Fitting a nanobody to an OsmC/Ohr family protein

The surface this nanobody covers on its target, a bacterial OsmC/Ohr family protein, is mostly helical and rich in positive charge. Lysines and arginines share it with an isoleucine, a methionine and a tyrosine, offering both polar partners and greasy surfaces.

Target sequence: MTKKVEVEWKEDLRFFSKKGEYEIVMNSSKDEEVMKNNFSPMELLLVSLAGCTGMDVISILKKMRQDVKNFKVTVTGERADEHPKIYTRINIHYHFEGSGIEKDKVERAIELSYNKYCSVSAMLKKSSDMSYTYEIKSI

Starting nanobody: QVQLVESGGGLVQPRGSLRLSCAASGFTISNLIASWYRQAPGKEREMVSTILDDGTPFNYSDSVKGRFTISRDNAKNTVYLHMNSLKPEDTAVYYCNAYVGGMEPWGQGTQVTVSS

Modelled complex:
């Protein structure tokens, strides 16, 4: 099935993509205050990665009877110095909060996402060195 | 179309046995994570057992441990729940479910009734 998105230019380097009632805004600026409240296109790749693997991991952990109360995925990326400045290193860090969360089940869920389920990981690892880390906070 | 269909339920005497089947169509269930759940009248749906991507049985609920076995036949694209030593409290609608990368299809359920 073919998927289609449209991104519309607004002004300067500000662009929008709409789906139903929702909107994704992106921008690019040397002004740090502008970028504090805007995603760049390259940052949206990291958001997509975090979302994709996050969906895998939380779904798998539910099937492993892990009672996760709070969950966050932080993705960091380093870019090449030369154009087109692709990501060369990406780290995916998973934060779990809950009671009785088991390390081996978390590691298994992350491994399954990376090696089997996550399409975004599969695409990005062809051009970037990828790593993953996690932390578990008992609550 | 992605679909799971349960079968094999029915009326059985206490201490009897049944094998439930969960047939997948529109996708390959081999090397995916799948689970059996059940819902008794007036109760919430509960997970019974999970089979991991490599075929390893996982996380049997305490109430069925030692009596039920989850397995998978990749050639038939089917997951099974082998139920032995059945008790009246096992009476429920049994559902299967799988994780298919961003989707969790469910079957429509099959009724298991254990009479006295």
């Amino acid at each position: 099935m073919t998927k289609k998105v449209e991104v519309e230019w607004k002004e300067d380097l500000r662009f929008f993509s709409k789906k139903g009632e929702y909107e994704i805004v992106m921008n690019s600026s040397k002004d740090e205050e502008v970028m504090k409240n805007n995603f760049s296109p390259m940052e949206l790749l990291l958001v997509s990665l975090a979302g994709c693997t996050g969906m895998d991991v939380i779904s798998i952990l539910k099937k492993m009877r892990q009672d996760v109360k709070n969950f966050k995925v932080t993705v960091t990326g380093e870019r090449a110095d030369e154009h087109p400045k692709i990501y060369t290193r990406i780290n995916i860090h998973y934060h779990f909060e809950g009671s009785g969360i088991e390390k081996d089940k978390v590691e298994r869920a992350i491994e399954l996402s990376y090696n089997k389920y996550c399409s975004v990981s599969a695409m990005l690892k062809k051009s970037s060195d990828m790593s993953y880390t996690y932390e578990i906070k008992s609550i | 179309q992605v679909q799971l269909v349960e079968s094999g339920g029915g009326l059985v005497q206490p201490r009897g046995s049944l094998r439930l089947s969960c047939a997948a169509s529109g996708f390959t269930i081999s090397n995916l994570i799948a689970s059996w759940y059940r819902q008794a009248p007036g109760k919430e749906r509960e997970m019974v057992s999970t089979i991991l991507d490599d075929g390893t049985p996982f996380n049997y609920s305490d109430s069925v441990k030692g009596r039920f076995t989850i397995s998978r036949d990749n050639a038939k694209n089917t997951v099974y729940l082998h139920m032995n030593s059945l008790k009246p409290e096992d009476t429920a609608v049994y559902y299967c479910n799988a994780y298919v990368g961003g989707m969790e299809p469910w079957g429509q359920g099959t009724q298991v009734t254990v009479s006295s």

Every structure here, and every gain or loss in binding, is computed rather than measured. Numbering runs sequentially along each chain, without an antibody scheme.

At the start, the nanobody's first binding loop, CDR1, lies against target Lys116 and Tyr117. CDR2 reaches target Met64 and Arg108, while CDR3 meets the helix carrying target Asp56 and Lys63. Each variant applies script-chosen edits to the working design, meaning the best nanobody so far.

How does changing asparagine 31 to phenylalanine, threonine 50 to lysine and asparagine 59 to tyrosine alter recognition of the target?

Result: Predicted recognition worsens. All three original residues form hydrogen bonds with the target, binder Thr50 with the backbone of target Lys63. A lysine there may be repelled, but the variant has no reliable pose, so its new contacts are unknown.

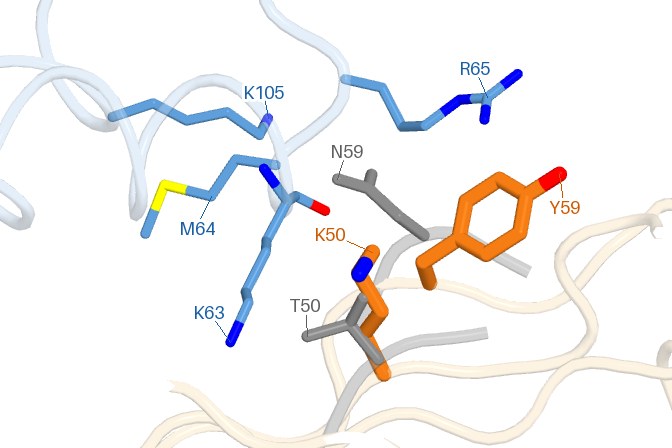
Asparagine 59 to tyrosine and threonine 50 to lysine, with old side chains gray, new ones orange, and target Lys63, Met64, Arg65 and Lys105 blue. Here and below, any dashes link polar atoms that lie close in one sampled model; the description keeps to bonds found in a majority of the models.

If the working design takes serine 35 to glutamate, asparagine 59 to glutamate and glutamate 104 to serine, which way does binding move?

Result: Downward, the prediction says. Binder Asn59 originally hydrogen bonds with target Met64 and Arg65, while binder Ser35 and Glu104 only graze the surface. Complementary charge is evidently not enough in this combination, which yields no dependable structure.

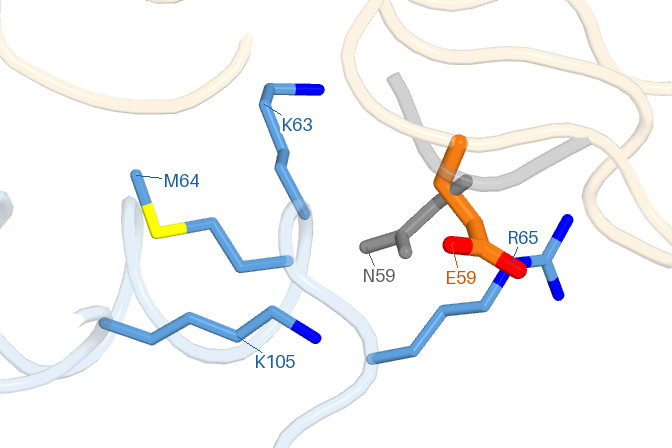
Asparagine 59 to glutamate, overlaid on the earlier pose beside target Met64 and Arg65.

Does changing asparagine 31 to tyrosine and valine 100 to leucine help or hurt?

Result: It helps predicted binding, and both edits enter the working design. Binder Asn31 offers only a backbone hydrogen bond to target Lys116. The tyrosine rests against target Lys116 and Tyr117, with a backbone hydrogen bond to the latter. An aromatic ring suits both a lysine's hydrocarbon stem and another ring, which may explain the gain. However, binder Leu100 now brushes target Tyr117 and neighbouring CDR1 contacts shift, so neither edit earns sole credit.

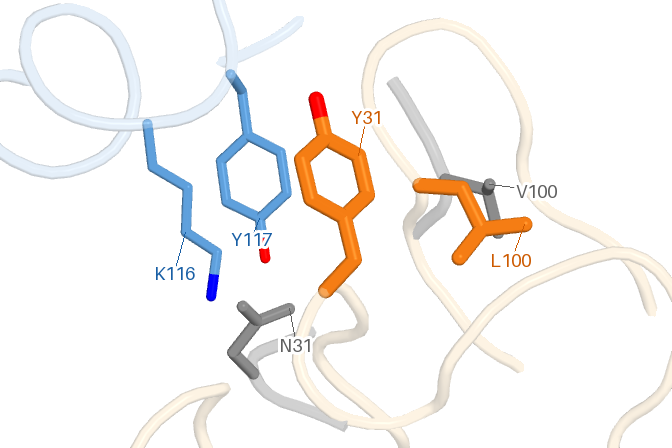
Asparagine 31 to tyrosine and valine 100 to leucine near target Lys116 and Tyr117, with the old binder overlaid on the new pose.

What happens to recognition with tyrosine 31 to phenylalanine and threonine 50 to histidine?

Result: It is predicted to worsen sharply, leaving no trustworthy pose. Phenylalanine keeps the ring that meets target Lys116 and Tyr117 but drops the hydroxyl. Histidine puts a bulkier group near target Lys63. Either could be responsible.

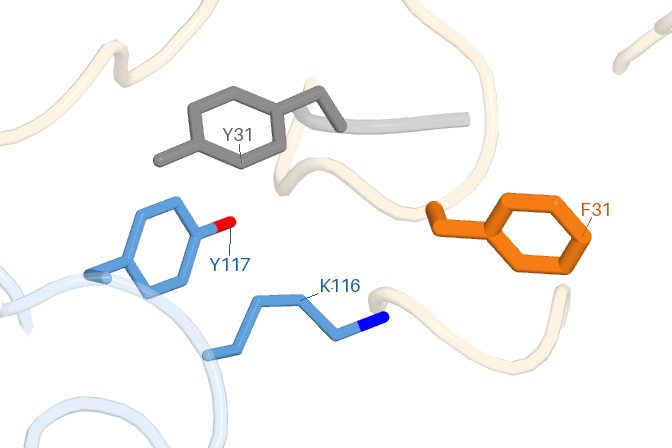
Tyrosine 31 to phenylalanine beside target Lys116 and Tyr117.

Suppose the edits are leucine 52 to isoleucine, phenylalanine 58 to leucine and tyrosine 99 to glutamate. Where does binding go?

Result: Far downward, by computation. Binder Tyr99 lies along a target helix and hydrogen bonds to its Asp56, while binder Phe58 covers target Met64 and Lys105. The new arrangement is uncertain, but removing both rings and bringing an acid toward an aspartate could be costly.

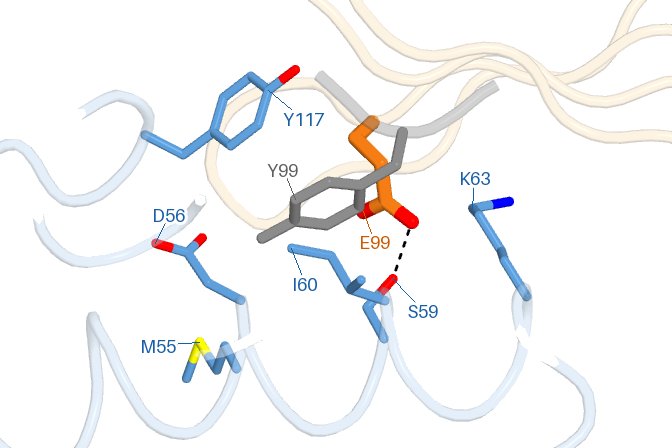
Tyrosine 99 to glutamate among target Asp56, Ser59, Ile60 and Tyr117.

Do serine 35 to threonine, aspartate 53 to asparagine and asparagine 97 to lysine help or hurt?

Result: They hurt predicted binding badly. Binder Asp53 loses the charge behind its salt bridge to target Lys116, and binder Asn97, a hydrogen bond partner of target Lys63, becomes positive itself. Poorer charge matching is plausible, though no firm pose confirms it.

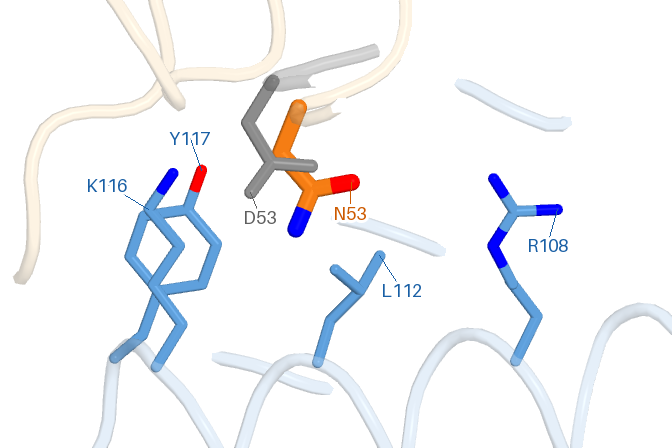
Aspartate 53 to asparagine, overlaid on the earlier pose near target Arg108 and Lys116.

How do serine 35 to leucine and alanine 98 to leucine affect recognition?

Result: Modelled recognition becomes much worse. Both small residues sit just within reach of target Lys63. The variant cannot be placed with confidence, but leucines might crowd that lysine or disturb the nanobody's own packing.

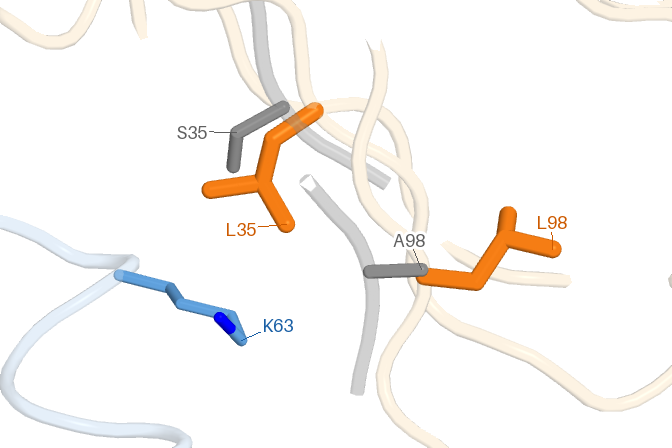
Serine 35 to leucine and alanine 98 to leucine around target Lys63.

With tyrosine 31 to methionine and tyrosine 99 to isoleucine, which direction would binding take?

Result: Downward, as modelled. Both binder tyrosines touch target Tyr117, and binder Tyr99 also hydrogen bonds to target Asp56. The replacements are greasy but lack flat rings and hydroxyls, so they may fit less well. Where they settle is unresolved.

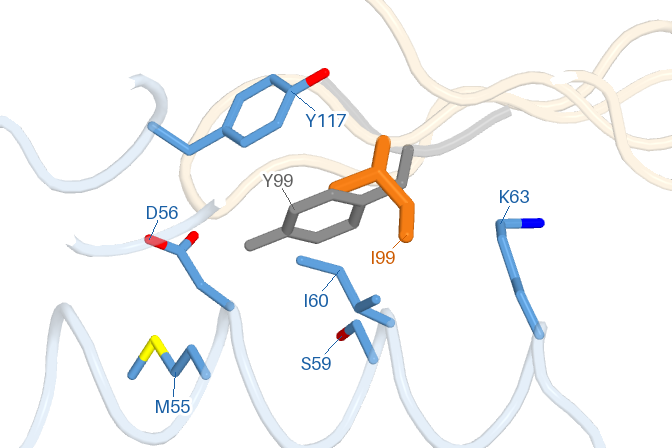
Tyrosine 99 to isoleucine near target Asp56, Ile60 and Tyr117.

Does it help or hurt to change leucine 52 to arginine and leucine 100 to valine?

Result: It hurts greatly in the prediction, and no clear pose emerges. Binder Leu52 skims target Met64 and Arg108, so an arginine there could meet a like charge. The return to valine also shortens a side chain that only just reaches target Tyr117.

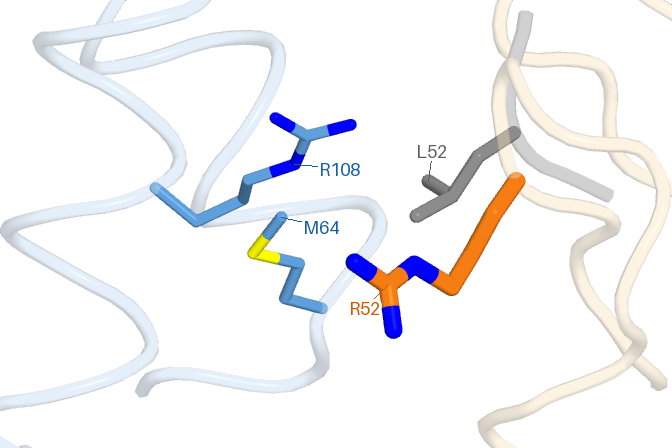
Leucine 52 to arginine beside target Met64 and Arg108.

How does recognition respond to tyrosine 31 to arginine, phenylalanine 58 to tyrosine and glycine 101 to arginine?

Result: Computed recognition falls steeply. Position 31 gives up its ring against target Lys116 and Tyr117, and tiny binder Gly101, near target Asp56, becomes bulky. Extra positive charge probably suits this surface poorly overall, although the new contacts cannot be read.

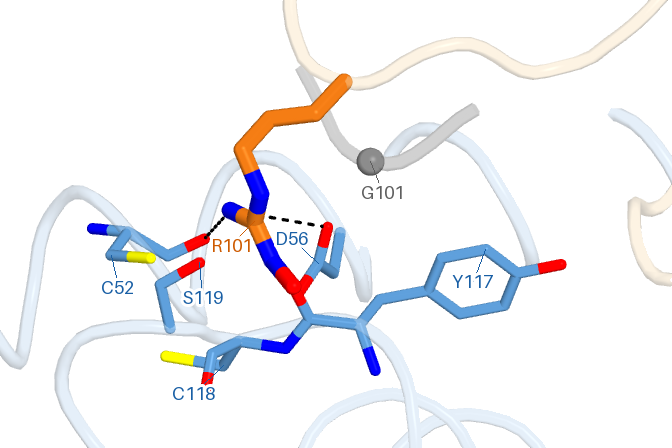
Glycine 101 to arginine near target Asp56 and Tyr117.

If serine 35 to arginine arrives with asparagine 59 to aspartate, where does binding head?

Result: A long way down, according to the prediction. The arginine may repel target Lys63. Binder Asn59 hydrogen bonds to that lysine's backbone in the working design, and an aspartate side chain cannot donate such a bond. Without a settled pose, both reasons remain inferences.

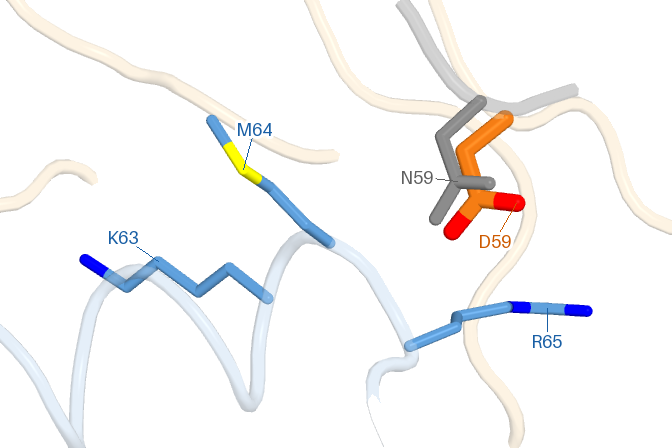
Asparagine 59 to aspartate beside target Lys63, Met64 and Arg65.

Are isoleucine 33 to proline and asparagine 97 to aspartate a help or a hindrance?

Result: A large hindrance to predicted binding, with no credible pose. Binder Ile33 nestles against target Ile60 and Tyr117, and proline could spoil that fit and constrain the backbone. Aspartate at 97 looks compatible with target Lys63, but its own effect cannot be separated.

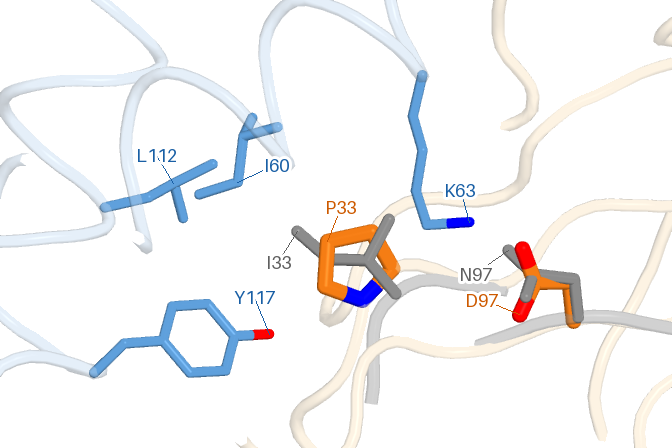
Isoleucine 33 to proline and asparagine 97 to aspartate, overlaid on the earlier pose near target Ile60, Lys63 and Tyr117.

How is recognition altered by proline 57 to serine, phenylalanine 58 to tyrosine and methionine 103 to glycine?

Result: Predicted recognition improves greatly, and all three edits join the working design. The contacts do not explain the size of the gain. None of the new residues steadily touches the target, and position 58 loses its packing against target Met64 and Lys105. Elsewhere, binder Tyr31 and Ile33 gain backbone hydrogen bonds while binder Ser30 loses one, so the loops may be settling differently.

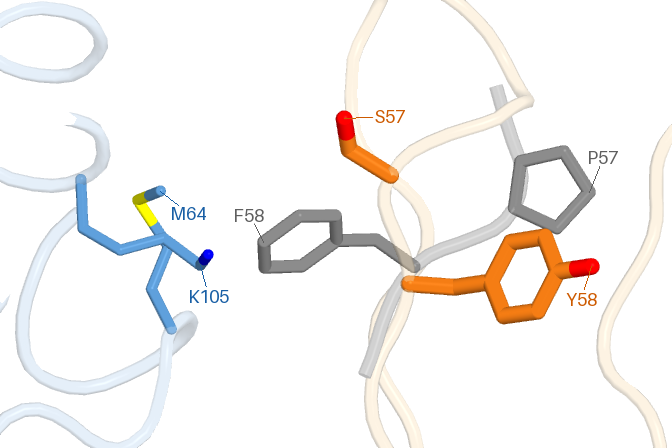
Phenylalanine 58 to tyrosine and proline 57 to serine, shown with target Met64 and Lys105.

Which way would binding move after tyrosine 31 to proline, serine 35 to asparagine and leucine 100 to tyrosine?

Result: A steep drop is expected. The backbone of binder Tyr31 hydrogen bonds to target Lys116, and proline could distort that stretch. The other edits enlarge residues lightly touching target Lys63 and Tyr117. The pose is too uncertain to single out a cause.

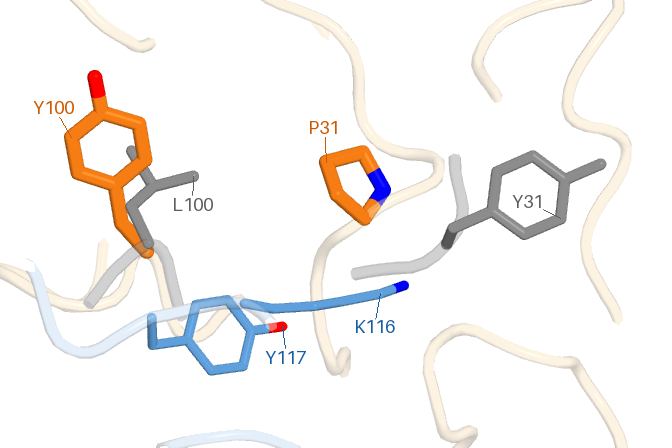
Tyrosine 31 to proline and leucine 100 to tyrosine near target Lys116 and Tyr117.

Does combining leucine 32 to alanine, asparagine 59 to tyrosine and tyrosine 99 to alanine help or hurt?

Result: It helps modelled binding, and the working design takes all three. Both alanines only graze target Tyr117 where their predecessors press against it, and position 99 loses its hydrogen bond to target Asp56. Position 59 trades hydrogen bonds with target Lys63 and Arg65 for packing against target Met64 and Lys105, whose long side chains suit a ring. Target Arg65 finds new partners in the backbone of binder Tyr60 and a salt bridge with binder Asp62. These gains may outweigh the losses. The same tyrosine appears in the first, poorer variant, so its surroundings seem to matter.

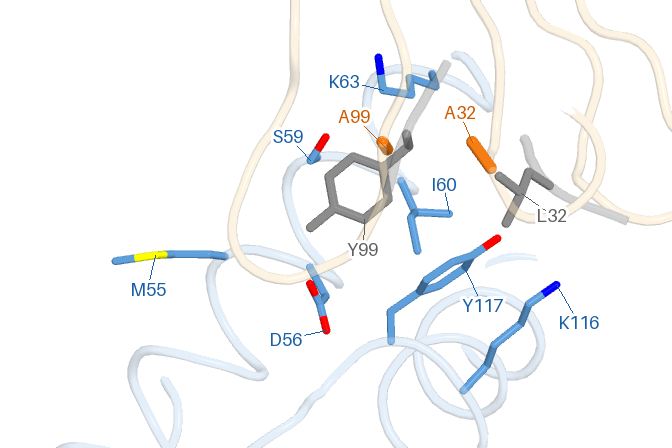
Tyrosine 99 to alanine and leucine 32 to alanine near target Asp56, Lys63 and Tyr117.

What do alanine 32 to valine, serine 35 to leucine and tyrosine 59 to aspartate do to recognition?

Result: It is predicted to become far worse. Binder Ser35 now hydrogen bonds to target Lys63, which a leucine side chain cannot do, and aspartate removes the ring lying on target Met64 and Lys105. Valine adds bulk near target Tyr117. Any of these may contribute, as the variant has no dependable pose to inspect.

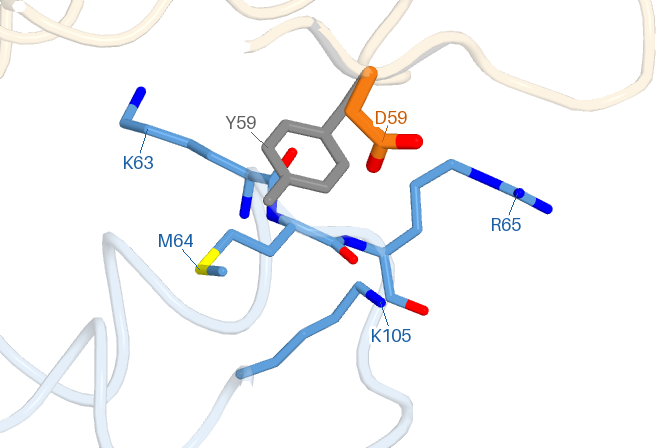
Tyrosine 59 to aspartate, overlaid on the earlier pose beside target Met64 and Lys105.

The best design overall is the fifteenth variant, carrying the new residues Tyr31, Ala32, Ser57, Tyr58, Tyr59, Ala99, Leu100 and Gly103. It is predicted to bind far better than the start, with a confidently modelled interface.

Final nanobody: QVQLVESGGGLVQPRGSLRLSCAASGFTISYAIASWYRQAPGKEREMVSTILDDGTSYYYSDSVKGRFTISRDNAKNTVYLHMNSLKPEDTAVYYCNAALGGGEPWGQGTQVTVSS

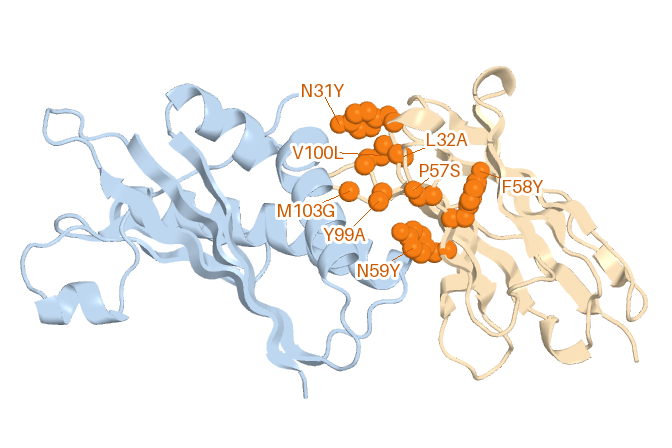
The final complex, with the target pale blue, the binder pale orange and side chains that differ from the start as orange spheres.

For this target, the predictions favor a binder that combines hydrophobic packing with partners for the positive charges. Tyrosine at binder position 31 covers target Lys116 and Tyr117, isoleucine at 33 meets target Ile60 and Tyr117, and tyrosine at 59 covers target Met64 and Lys105. Acids answer the basic residues: binder Asp53 pairs with target Arg108 and Lys116, binder Asp54 with target Arg108, and binder Asp62 with target Arg65. Target Lys63 is especially well surrounded, with hydrogen bonds from binder Ser35, Tyr37 and Asn97, a salt bridge from binder Glu104, and packing from binder Met47 and Thr50.

The predictions also favor keeping binder position 35 a small serine, adding no lysine or arginine at the interface, and keeping proline out of positions 31 and 33. Position 99 can do without its ring, since alanine appears there in an improved variant, although glutamate and isoleucine appear only in poorer ones. Because every variant combines edits, these preferences describe combinations more securely than any single side chain.